# Recognition of an SCP2 domain by an antibody Fv

The target was an SCP2 domain-containing protein from Candidatus Thermoplasmatota, possibly a single domain of it. The binding site spanned helices, strands and their connecting loops.

Target sequence: MQYVREKLEEARRILAERPELAERLRKRPRKALIRVGEEELLLDTATLEELDSGEPDIVLETDEETFWSIVRGELDAGVAYLSGRVRVKASLADKVYFGKVLKTILEEKA

Starting Fv: VH: EVQLVESGGGLVQPGGSLRLSCAASGFTFSDYDMTWVRQAPGKGLEWVSVIYDLGYIFYADSVKGRFTISRHNSKNTLFLQMNSLRAEDTAVYYCARVGFYYEFDVWGQGTTVTVSS VL: DIQMTQSPSSLSASVGDRVTITCRASQSNSNDLNWYQQKPGKAPKLLIFAASTLQTGAPSRFSGSGSGTDFTLTISSLQPEDFATYYCQQFYYPGSYTFGQGTKLEIK

The predicted pose of the binder on its target:
């Protein structure tokens, strides 16, 4: 999970430079449980800070190979979702909202 | 209690149409992918179609272009519009809920479609 | 086309026997294979999901194992109520699902 934490730090720095995107995250705070392989991390989606405990609103599950493929740009996140390599348990509204936020972030280049 | 109840089956001639319905209760219908599975008399299970909560739709090749899956989330209802029916479409049709690991964790009782001259 | 082949197609066994049913996929996709039990005239019922996780309410004598292309359902001590047909199932991209042909288990 250290790599995931490093990516979260990078995302927090990006959001500090993108206040409109940061505000979109803050409008809909959720607890997201992120599983990569055998390890997991609980995240506050509004701040991208790790939480010690709480019942998740969102569960995202993938394996290490898939995680790395997405991060390296070798696998599209949408294809990973449709192929079942990334699994999401969330309400429909949360899927739509956070999917839009993620798409916006990914389409914007520094 | 999580429950799925199919209706709309019956006897139809080849080339005809039927619309199947699946009424869902006991869970937040809009949060789940939903599927149709059929079983011809004396045969195994055959997947027919899936509709995601996000609106993605997929069909088995055997029904593509003839069947249309849809959902009405405010009415907790899944549909299968079946057109250009053939004798090989004769089956019991089940609706099912799709779970996190792509398992079909809740099934209806089935509705029987018979396509015969 | 992805095919899932179950073996055997049918078998007969006695109460108390250990029964093994296999499912082989023509292509590996994920290790999440699901097993269903169907009794005559009834809808199928989920028994095992994600290859080895027993569904709530399913008897502990059922277990699942396997990965890649080869998966196994085991009944450790067969009971009279286990007379049924058993199906394996997997998801395949893009958006399709495939069932095995089924295994009919008859109790002597």
């Amino acid at each position: 999970m250290q790599y995931v934490r490093e990516k979260l730090e990078e995302a927090r720095r990006i959001l500090a430079e993108r206040p409109e995107l940061a505000e979109r995250l803050r409008k809909r705070p959720r607890k997201a449980l992120i599983r990569v392989g055998e390890e997991e991390l609980l995240l506050d989606t509004a701040t991208l800070e790790e939480l010690d405990s709480g019942e998740p609103d969102i569960v995202l599950e993938t394996d290490e190979e898939t995680f790395w493929s997405i991060v390296r740009g070798e696998l599209d996140a949408g294809v990973a979702y449709l192929s079942g390599r990334v699994r999401v348990k969330a309400s429909l509204a949360d899927k739509v909202y956070f999917g839009k936020v993620l798409k916006t972030i990914l389409e914007e280049k520094a | 209690e999580v429950q799925l109840v199919e209706s709309g089956g019956g006897l139809v001639q080849p080339g005809g149409s039927l619309r199947l319905s699946c009424a869902a209760s006991g869970f937040t219908f809009s949060d789940y992918d939903m599927t149709w599975v059929r079983q011809a008399p004396g045969k195994g299970l055959e997947w027919v179609s899936v509709i995601y909560d996000l609106g993605y739709i997929f069909y088995a090749d055997s029904v593509k272009g003839r069947f249309t899956i849809s959902r009405h989330n405010s009415k907790n209802t899944l549909f299968l519009q079946m057109n250009s029916l053939r004798a090989e479409d004769t089956a019991v049709y089940y609706c099912a809920r799709v779970g996190f690991y792509y398992e079909f964790d809740v099934w209806g009782q089935g509705t029987t479609v018979t396509v015969s001259s | 086309d992805i095919q899932m082949t179950q073996s055997p197609s049918s078998l007969s066994a006695s109460v108390g026997d250990r029964v093994t049913i296999t499912c082989r996929a023509s292509q590996s996709n994920s290790n999440d294979l699901n097993w269903y039990q169907q009794k005559p005239g009834k809808a199928p019922k989920l028994l095992i999901f994600a290859a080895s996780t027993l569904q709530t309410g399913a008897p502990s004598r059922f277990s699942g194992s396997g990965s890649g292309t080869d998966f196994t359902l085991t009944i450790s001590s067969l009971q009279p109520e286990d007379f049924a047909t058993y199906y394996c199932q997997q998801f395949y991209y893009p958006g399709s699902y495939t069932f095995g042909q089924g295994t009919k288990l008859e109790i002597k």

Numbering runs sequentially along each chain, without an antibody scheme. The target offered a hydrophobic helical patch (Tyr81, Leu82, Leu92) beside Lys95, a loop from Gly84 to Val86, and strands bearing Glu61, Arg87 and Lys89. Nothing here was measured: the structures were predicted, and each effect on binding was a model's judgment of the interface. Every round began from the best design so far, the parent sequence.

## 1. CDR-L3

With light-chain Gly95→Arg, computed binding fell sharply, and the mutation was dropped. The glycine had no consistent target contact and the variant could not be placed reliably, so the contacts left the loss unexplained.

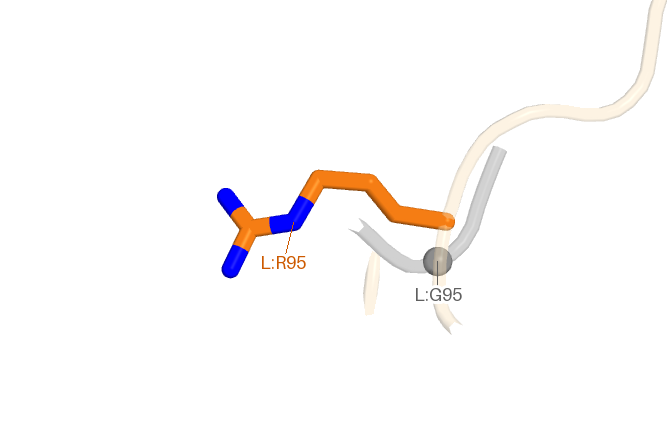
Light-chain Gly95→Arg overlaid on the parent pose, with old in gray and new in orange; target residues, otherwise blue, are too distant to appear. In every panel, a dashed line is a polar contact in that particular model; a bond that most other predictions lack is treated as absent in the text.

## 2. CDR-H3

Heavy-chain Tyr102→Arg was predicted to stabilize the complex and was kept. Tyrosine had rested against target Gly84 and Arg87, whereas arginine hydrogen-bonded to the backbone of target Tyr81. A long, flexible donor probably suited this exposed stretch of backbone.

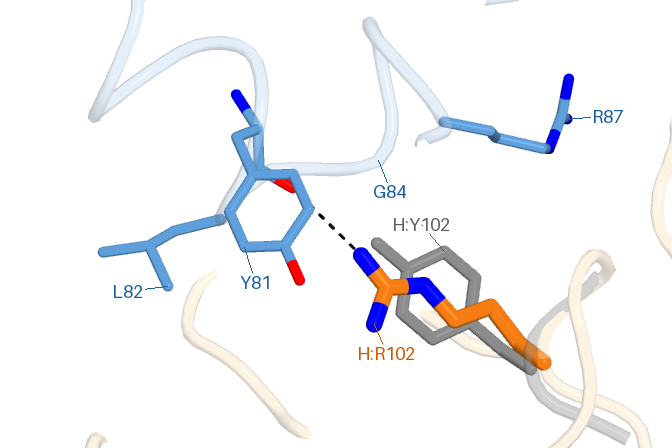
Heavy-chain Tyr102→Arg with target Tyr81, Leu82, Gly84 and Arg87.

## 3. CDR-H2 and CDR-L3

Heavy-chain Tyr52→Ile and Leu54→Ala with light-chain Phe91→Leu made binding far less likely, by the model, and were discarded. Isoleucine and leucine only grazed the target, while alanine gave up contact with target Tyr81, Leu92 and Lys95. Heavy-chain Asp53 also lost its salt bridge to that lysine. Despite gains elsewhere, three smaller side chains probably left the interface underfilled.

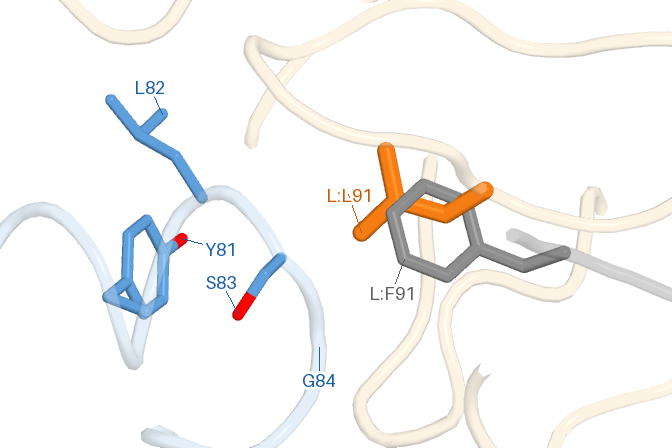
Light-chain Phe91→Leu with target Tyr81 through Gly84.

## 4. CDR-H3

The predicted effect of heavy-chain Phe100→Trp, Tyr101→Glu and Arg102→Ala was strongly negative, so the parent sequence stood. The phenylalanine had covered target Glu61 and Arg87 through Lys89, and the tyrosine had hydrogen-bonded to that glutamate. No dependable complex emerged. Repulsion between glutamates may have contributed, but no mutation could be singled out.

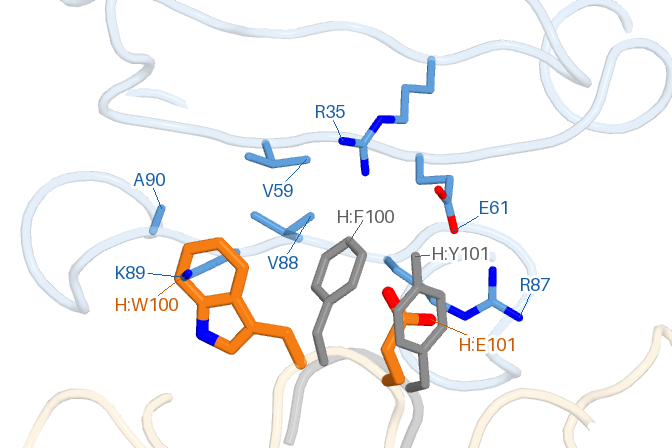
Heavy-chain Phe100→Trp and Tyr101→Glu overlaid on the parent pose, near target Glu61, Arg87 and Lys89.

## 5. CDR-H3

Heavy-chain Arg102→Ile was expected to give a much weaker binder and was rejected. Isoleucine, whose side chain cannot donate a hydrogen bond, lost the link to target Tyr81 and merely brushed target Gly84 and Arg87. Heavy-chain Tyr52 also lost its packing on the helical patch.

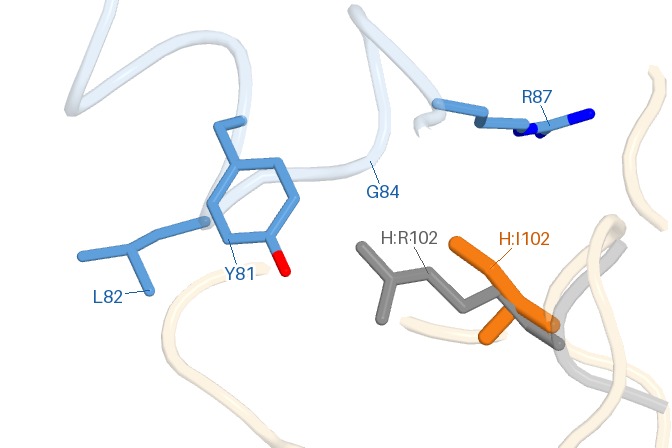
Heavy-chain Arg102→Ile with target Tyr81, Leu82, Gly84 and Arg87.

## 6. CDR-H3 and CDR-L1

Heavy-chain Phe100→Leu and Arg102→Gly with light-chain Asp32→Tyr sent computed binding far down and were not kept. The replaced side chains had supplied strand packing, a backbone hydrogen bond and a salt bridge to target Arg87, respectively. The variant found no convincing position, and the individual costs remained unknown.

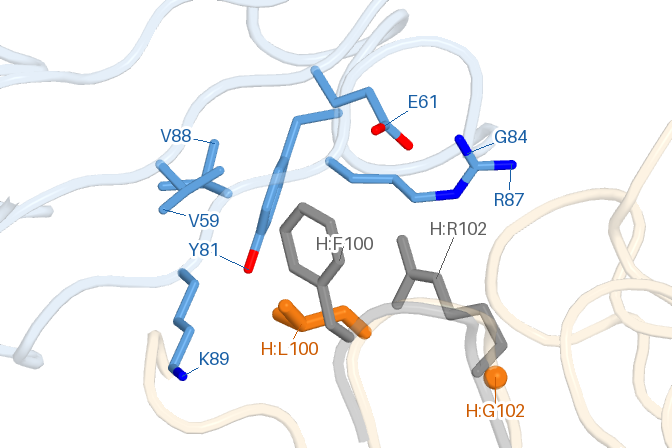
Heavy-chain Phe100→Leu and Arg102→Gly overlaid on the parent pose, near target Glu61, Tyr81 and Arg87.

## 7. CDR-H2, CDR-H3 and CDR-L1

Together, heavy-chain Tyr52→Leu and Arg102→His and light-chain Asp32→Asn were predicted to destabilize the complex greatly. Packing on target Tyr81 and Leu82, the backbone hydrogen bond and the salt bridge to target Arg87 all gave way to glancing contacts. Their contributions could not be separated, and the parent sequence was retained.

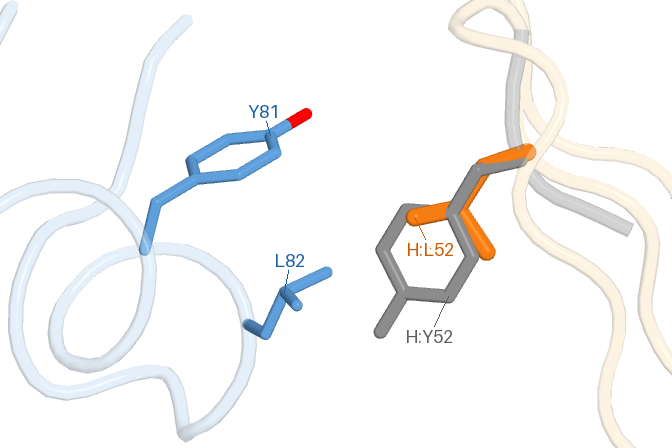
Heavy-chain Tyr52→Leu with target Tyr81 and Leu82.

## 8. The heavy-chain CDRs

With heavy-chain Asp31→Glu, Asp53→Gly and Tyr101→Phe, the Fv was much less likely to bind, by the model, and the set was dropped. The original residues had made polar contacts with the target's Leu92 backbone, Lys95 and Glu61, respectively. Disturbing several such anchors at once may explain why no reliable pose remained.

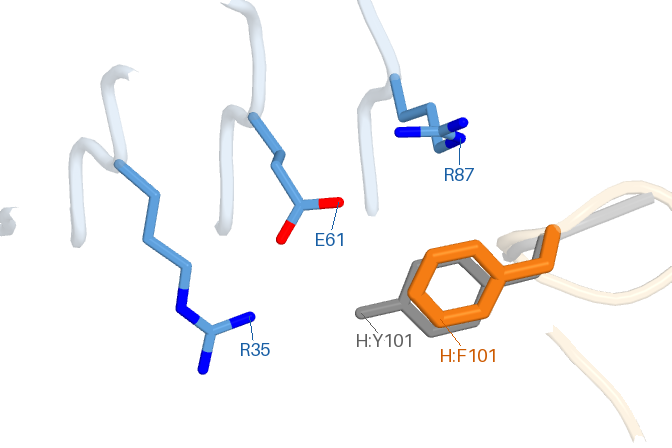
Heavy-chain Tyr101→Phe overlaid on the parent pose, near target Arg35, Glu61 and Arg87.

## 9. CDR-L1

Light-chain Asp32→Asn alone had a positive predicted effect and entered the parent sequence. Its salt bridge to target Arg87 became a hydrogen bond from a neutral amide. The contacts did not reveal why this was preferred, but the combined result of round 7 had evidently concealed a useful mutation.

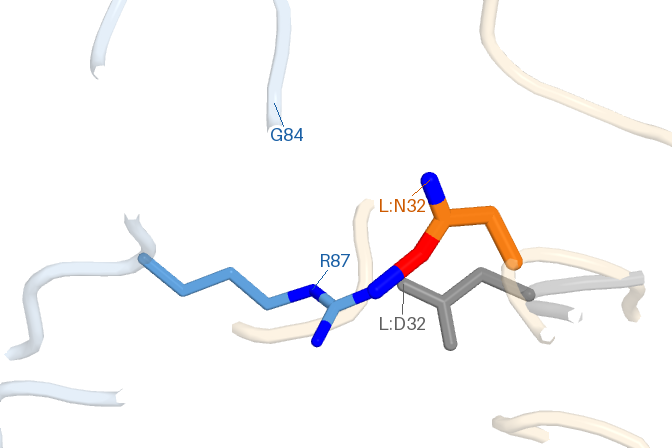
Light-chain Asp32→Asn with target Gly84 and Arg87.

## 10. CDR-H2, CDR-L1 and CDR-L3

Heavy-chain Tyr52→Leu with light-chain Ser30→Trp and Gly95→Arg raised computed binding, and all three were carried forward. The leucine only skimmed the helical patch. Tryptophan, however, lay against target Glu61, Thr62 and Arg87, where serine had made no lasting contact. Arginine hydrogen-bonded to the backbone of target Tyr81 and Leu82, while its own backbone paired with that of target Ser83. Heavy-chain Arg102 now bonded to the backbone of target Gly84 and Val86.

Broader packing and added backbone bonds plausibly produced the gain. Since light-chain Gly95→Arg alone had fared badly in round 1, its effect probably depended on the surrounding sequence.

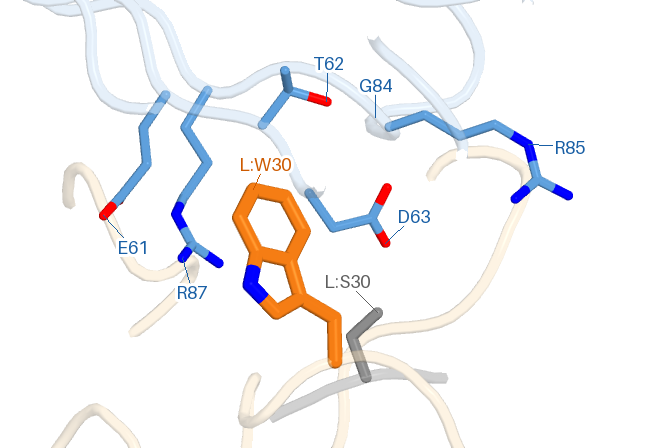
Light-chain Ser30→Trp with target Glu61, Thr62, Arg85 and Arg87.

## 11. CDR-L3

The light-chain Phe91→Val variant was expected to be a weaker binder and was set aside. Valine lost the ring's contact with target Gly84, heavy-chain Arg102 lost its bond there, and light-chain Tyr93 and Pro94 lost packing. The ring may have braced its neighbours against the target loop.

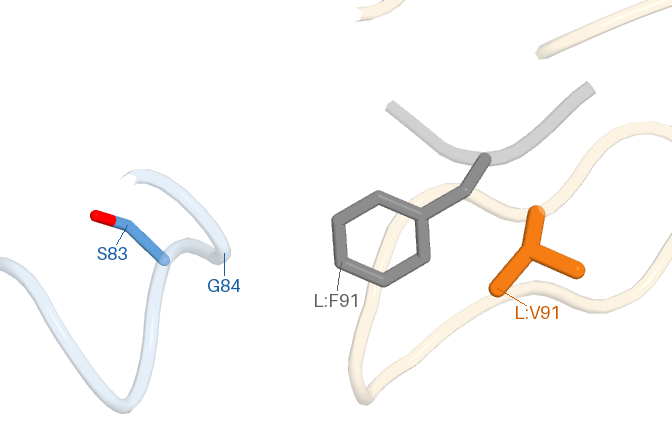
Light-chain Phe91→Val with target Ser83 and Gly84.

## 12. CDR-H1

For heavy-chain Asp31→Tyr, the predicted effect was severely negative, and aspartate stayed. It had nestled against target Ser91 and hydrogen-bonded to the backbone of target Leu92. The variant had no trustworthy pose, perhaps because a bulky ring could not replace a compact hydrogen-bond acceptor.

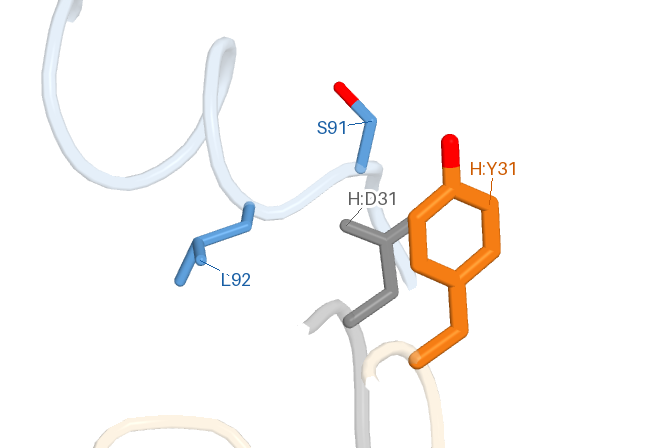
Heavy-chain Asp31→Tyr with target Ser91 and Leu92.

## 13. CDR-H2

Heavy-chain Leu54→Asp lowered computed binding steeply and was rejected. Leucine had fitted against target Tyr81, Leu92 and Lys95, whereas the variant could not be positioned with confidence. Placing a carboxylate on this largely nonpolar surface was probably costly, even beside a lysine.

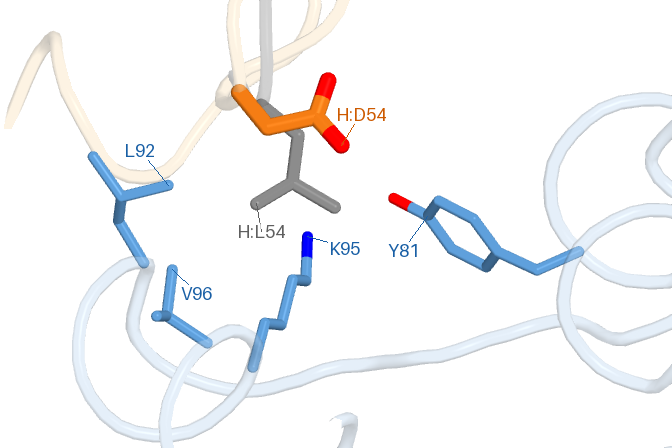
Heavy-chain Leu54→Asp overlaid on the parent pose, near target Tyr81, Leu92, Lys95 and Val96.

## 14. CDR-H2

Heavy-chain Asp53→Gln left computed binding essentially unchanged and was not adopted. Glutamine exchanged the salt bridge for hydrogen bonds to target Lys95 and the backbone of target Ala90, while heavy-chain Leu54 lost contact with the lysine. Neutral polar contacts apparently compensated for the charge.

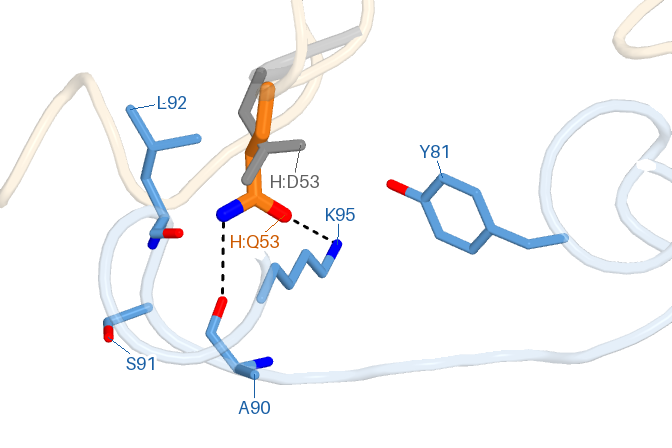
Heavy-chain Asp53→Gln with target Ala90, Leu92 and Lys95.

## 15. CDR-H2 and CDR-L3

Combining heavy-chain Asp53→Gln with light-chain Phe91→Val and Tyr92→Phe was predicted to destabilize the complex markedly, leaving the parent sequence in place. Glutamine again made its hydrogen bonds, but valine left target Gly84 and heavy-chain Arg102 lost both backbone bonds. This echoed round 11, with a larger loss. Light-chain position 92 made no persistent contact before or after, though an indirect effect remained possible.

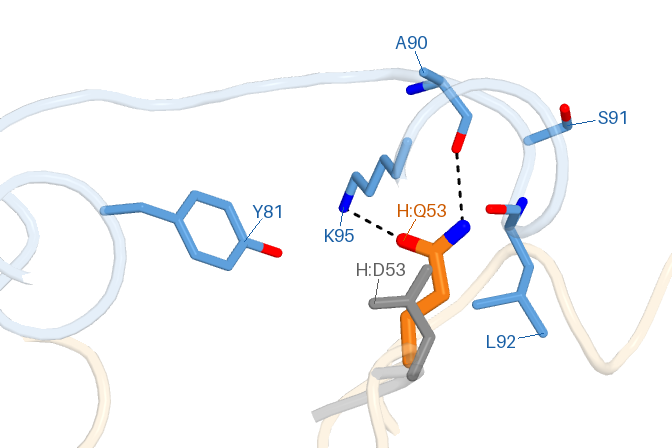
Heavy-chain Asp53→Gln near target Tyr81, Ala90, Leu92 and Lys95.

## 16. CDR-H3

After the reversion heavy-chain Arg102→Tyr, the Fv was about as likely to bind, by the model, and arginine was retained. Unlike in the starting Fv, tyrosine now hydrogen-bonded to the backbone of target Gly84 and Val86, just as arginine did. Light-chain Asn31 also gained a bond to target Arg87. Reaching the backbone seemed to matter more than carrying a charge.

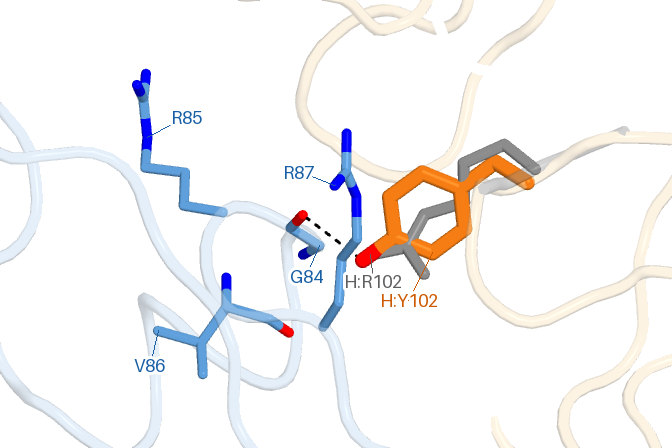
Heavy-chain Arg102→Tyr with target Gly84 through Arg87.

## The final design and the target's preferences

The best design came from round 10 and was expected to be a far stronger binder than the starting Fv. It carried heavy-chain Tyr52→Leu and Tyr102→Arg, and light-chain Ser30→Trp, Asp32→Asn and Gly95→Arg.

Final Fv: VH: EVQLVESGGGLVQPGGSLRLSCAASGFTFSDYDMTWVRQAPGKGLEWVSVILDLGYIFYADSVKGRFTISRHNSKNTLFLQMNSLRAEDTAVYYCARVGFYREFDVWGQGTTVTVSS VL: DIQMTQSPSSLSASVGDRVTITCRASQSNWNNLNWYQQKPGKAPKLLIFAASTLQTGAPSRFSGSGSGTDFTLTISSLQPEDFATYYCQQFYYPRSYTFGQGTKLEIK

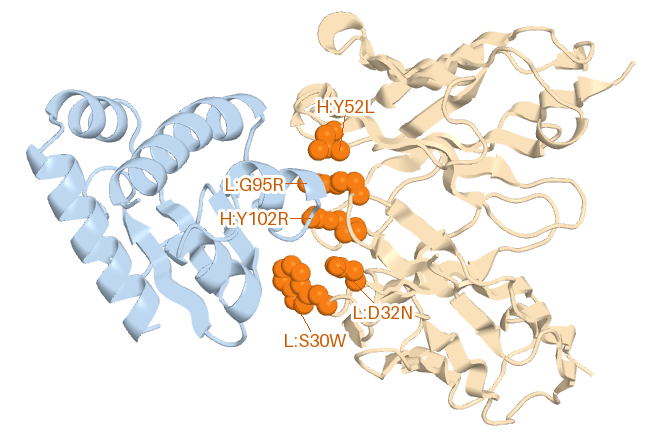
The final complex, with the target pale blue, the Fv pale orange and mutated side chains as orange spheres.

Around the target's helical patch, the predictions favored a compact acceptor at heavy-chain 31, aspartate or glutamine at heavy-chain 53, and hydrophobic leucine at heavy-chain 54. The strands were covered by aromatic heavy-chain Phe100 and Tyr101 and light-chain Trp30, although none was tested alone. Facing target Arg87, light-chain 32 did better as an amide than as an acid. Along the target backbone from Tyr81 to Val86, the favored arrangement had a long hydrogen-bond donor at heavy-chain 102, the ring of light-chain Phe91 and, in the final sequence context, light-chain Arg95.

The predictions argued against tyrosine at heavy-chain 31, aspartate at heavy-chain 54, a purely nonpolar side chain at heavy-chain 102, a smaller residue at light-chain 91, and replacing several established contacts at once.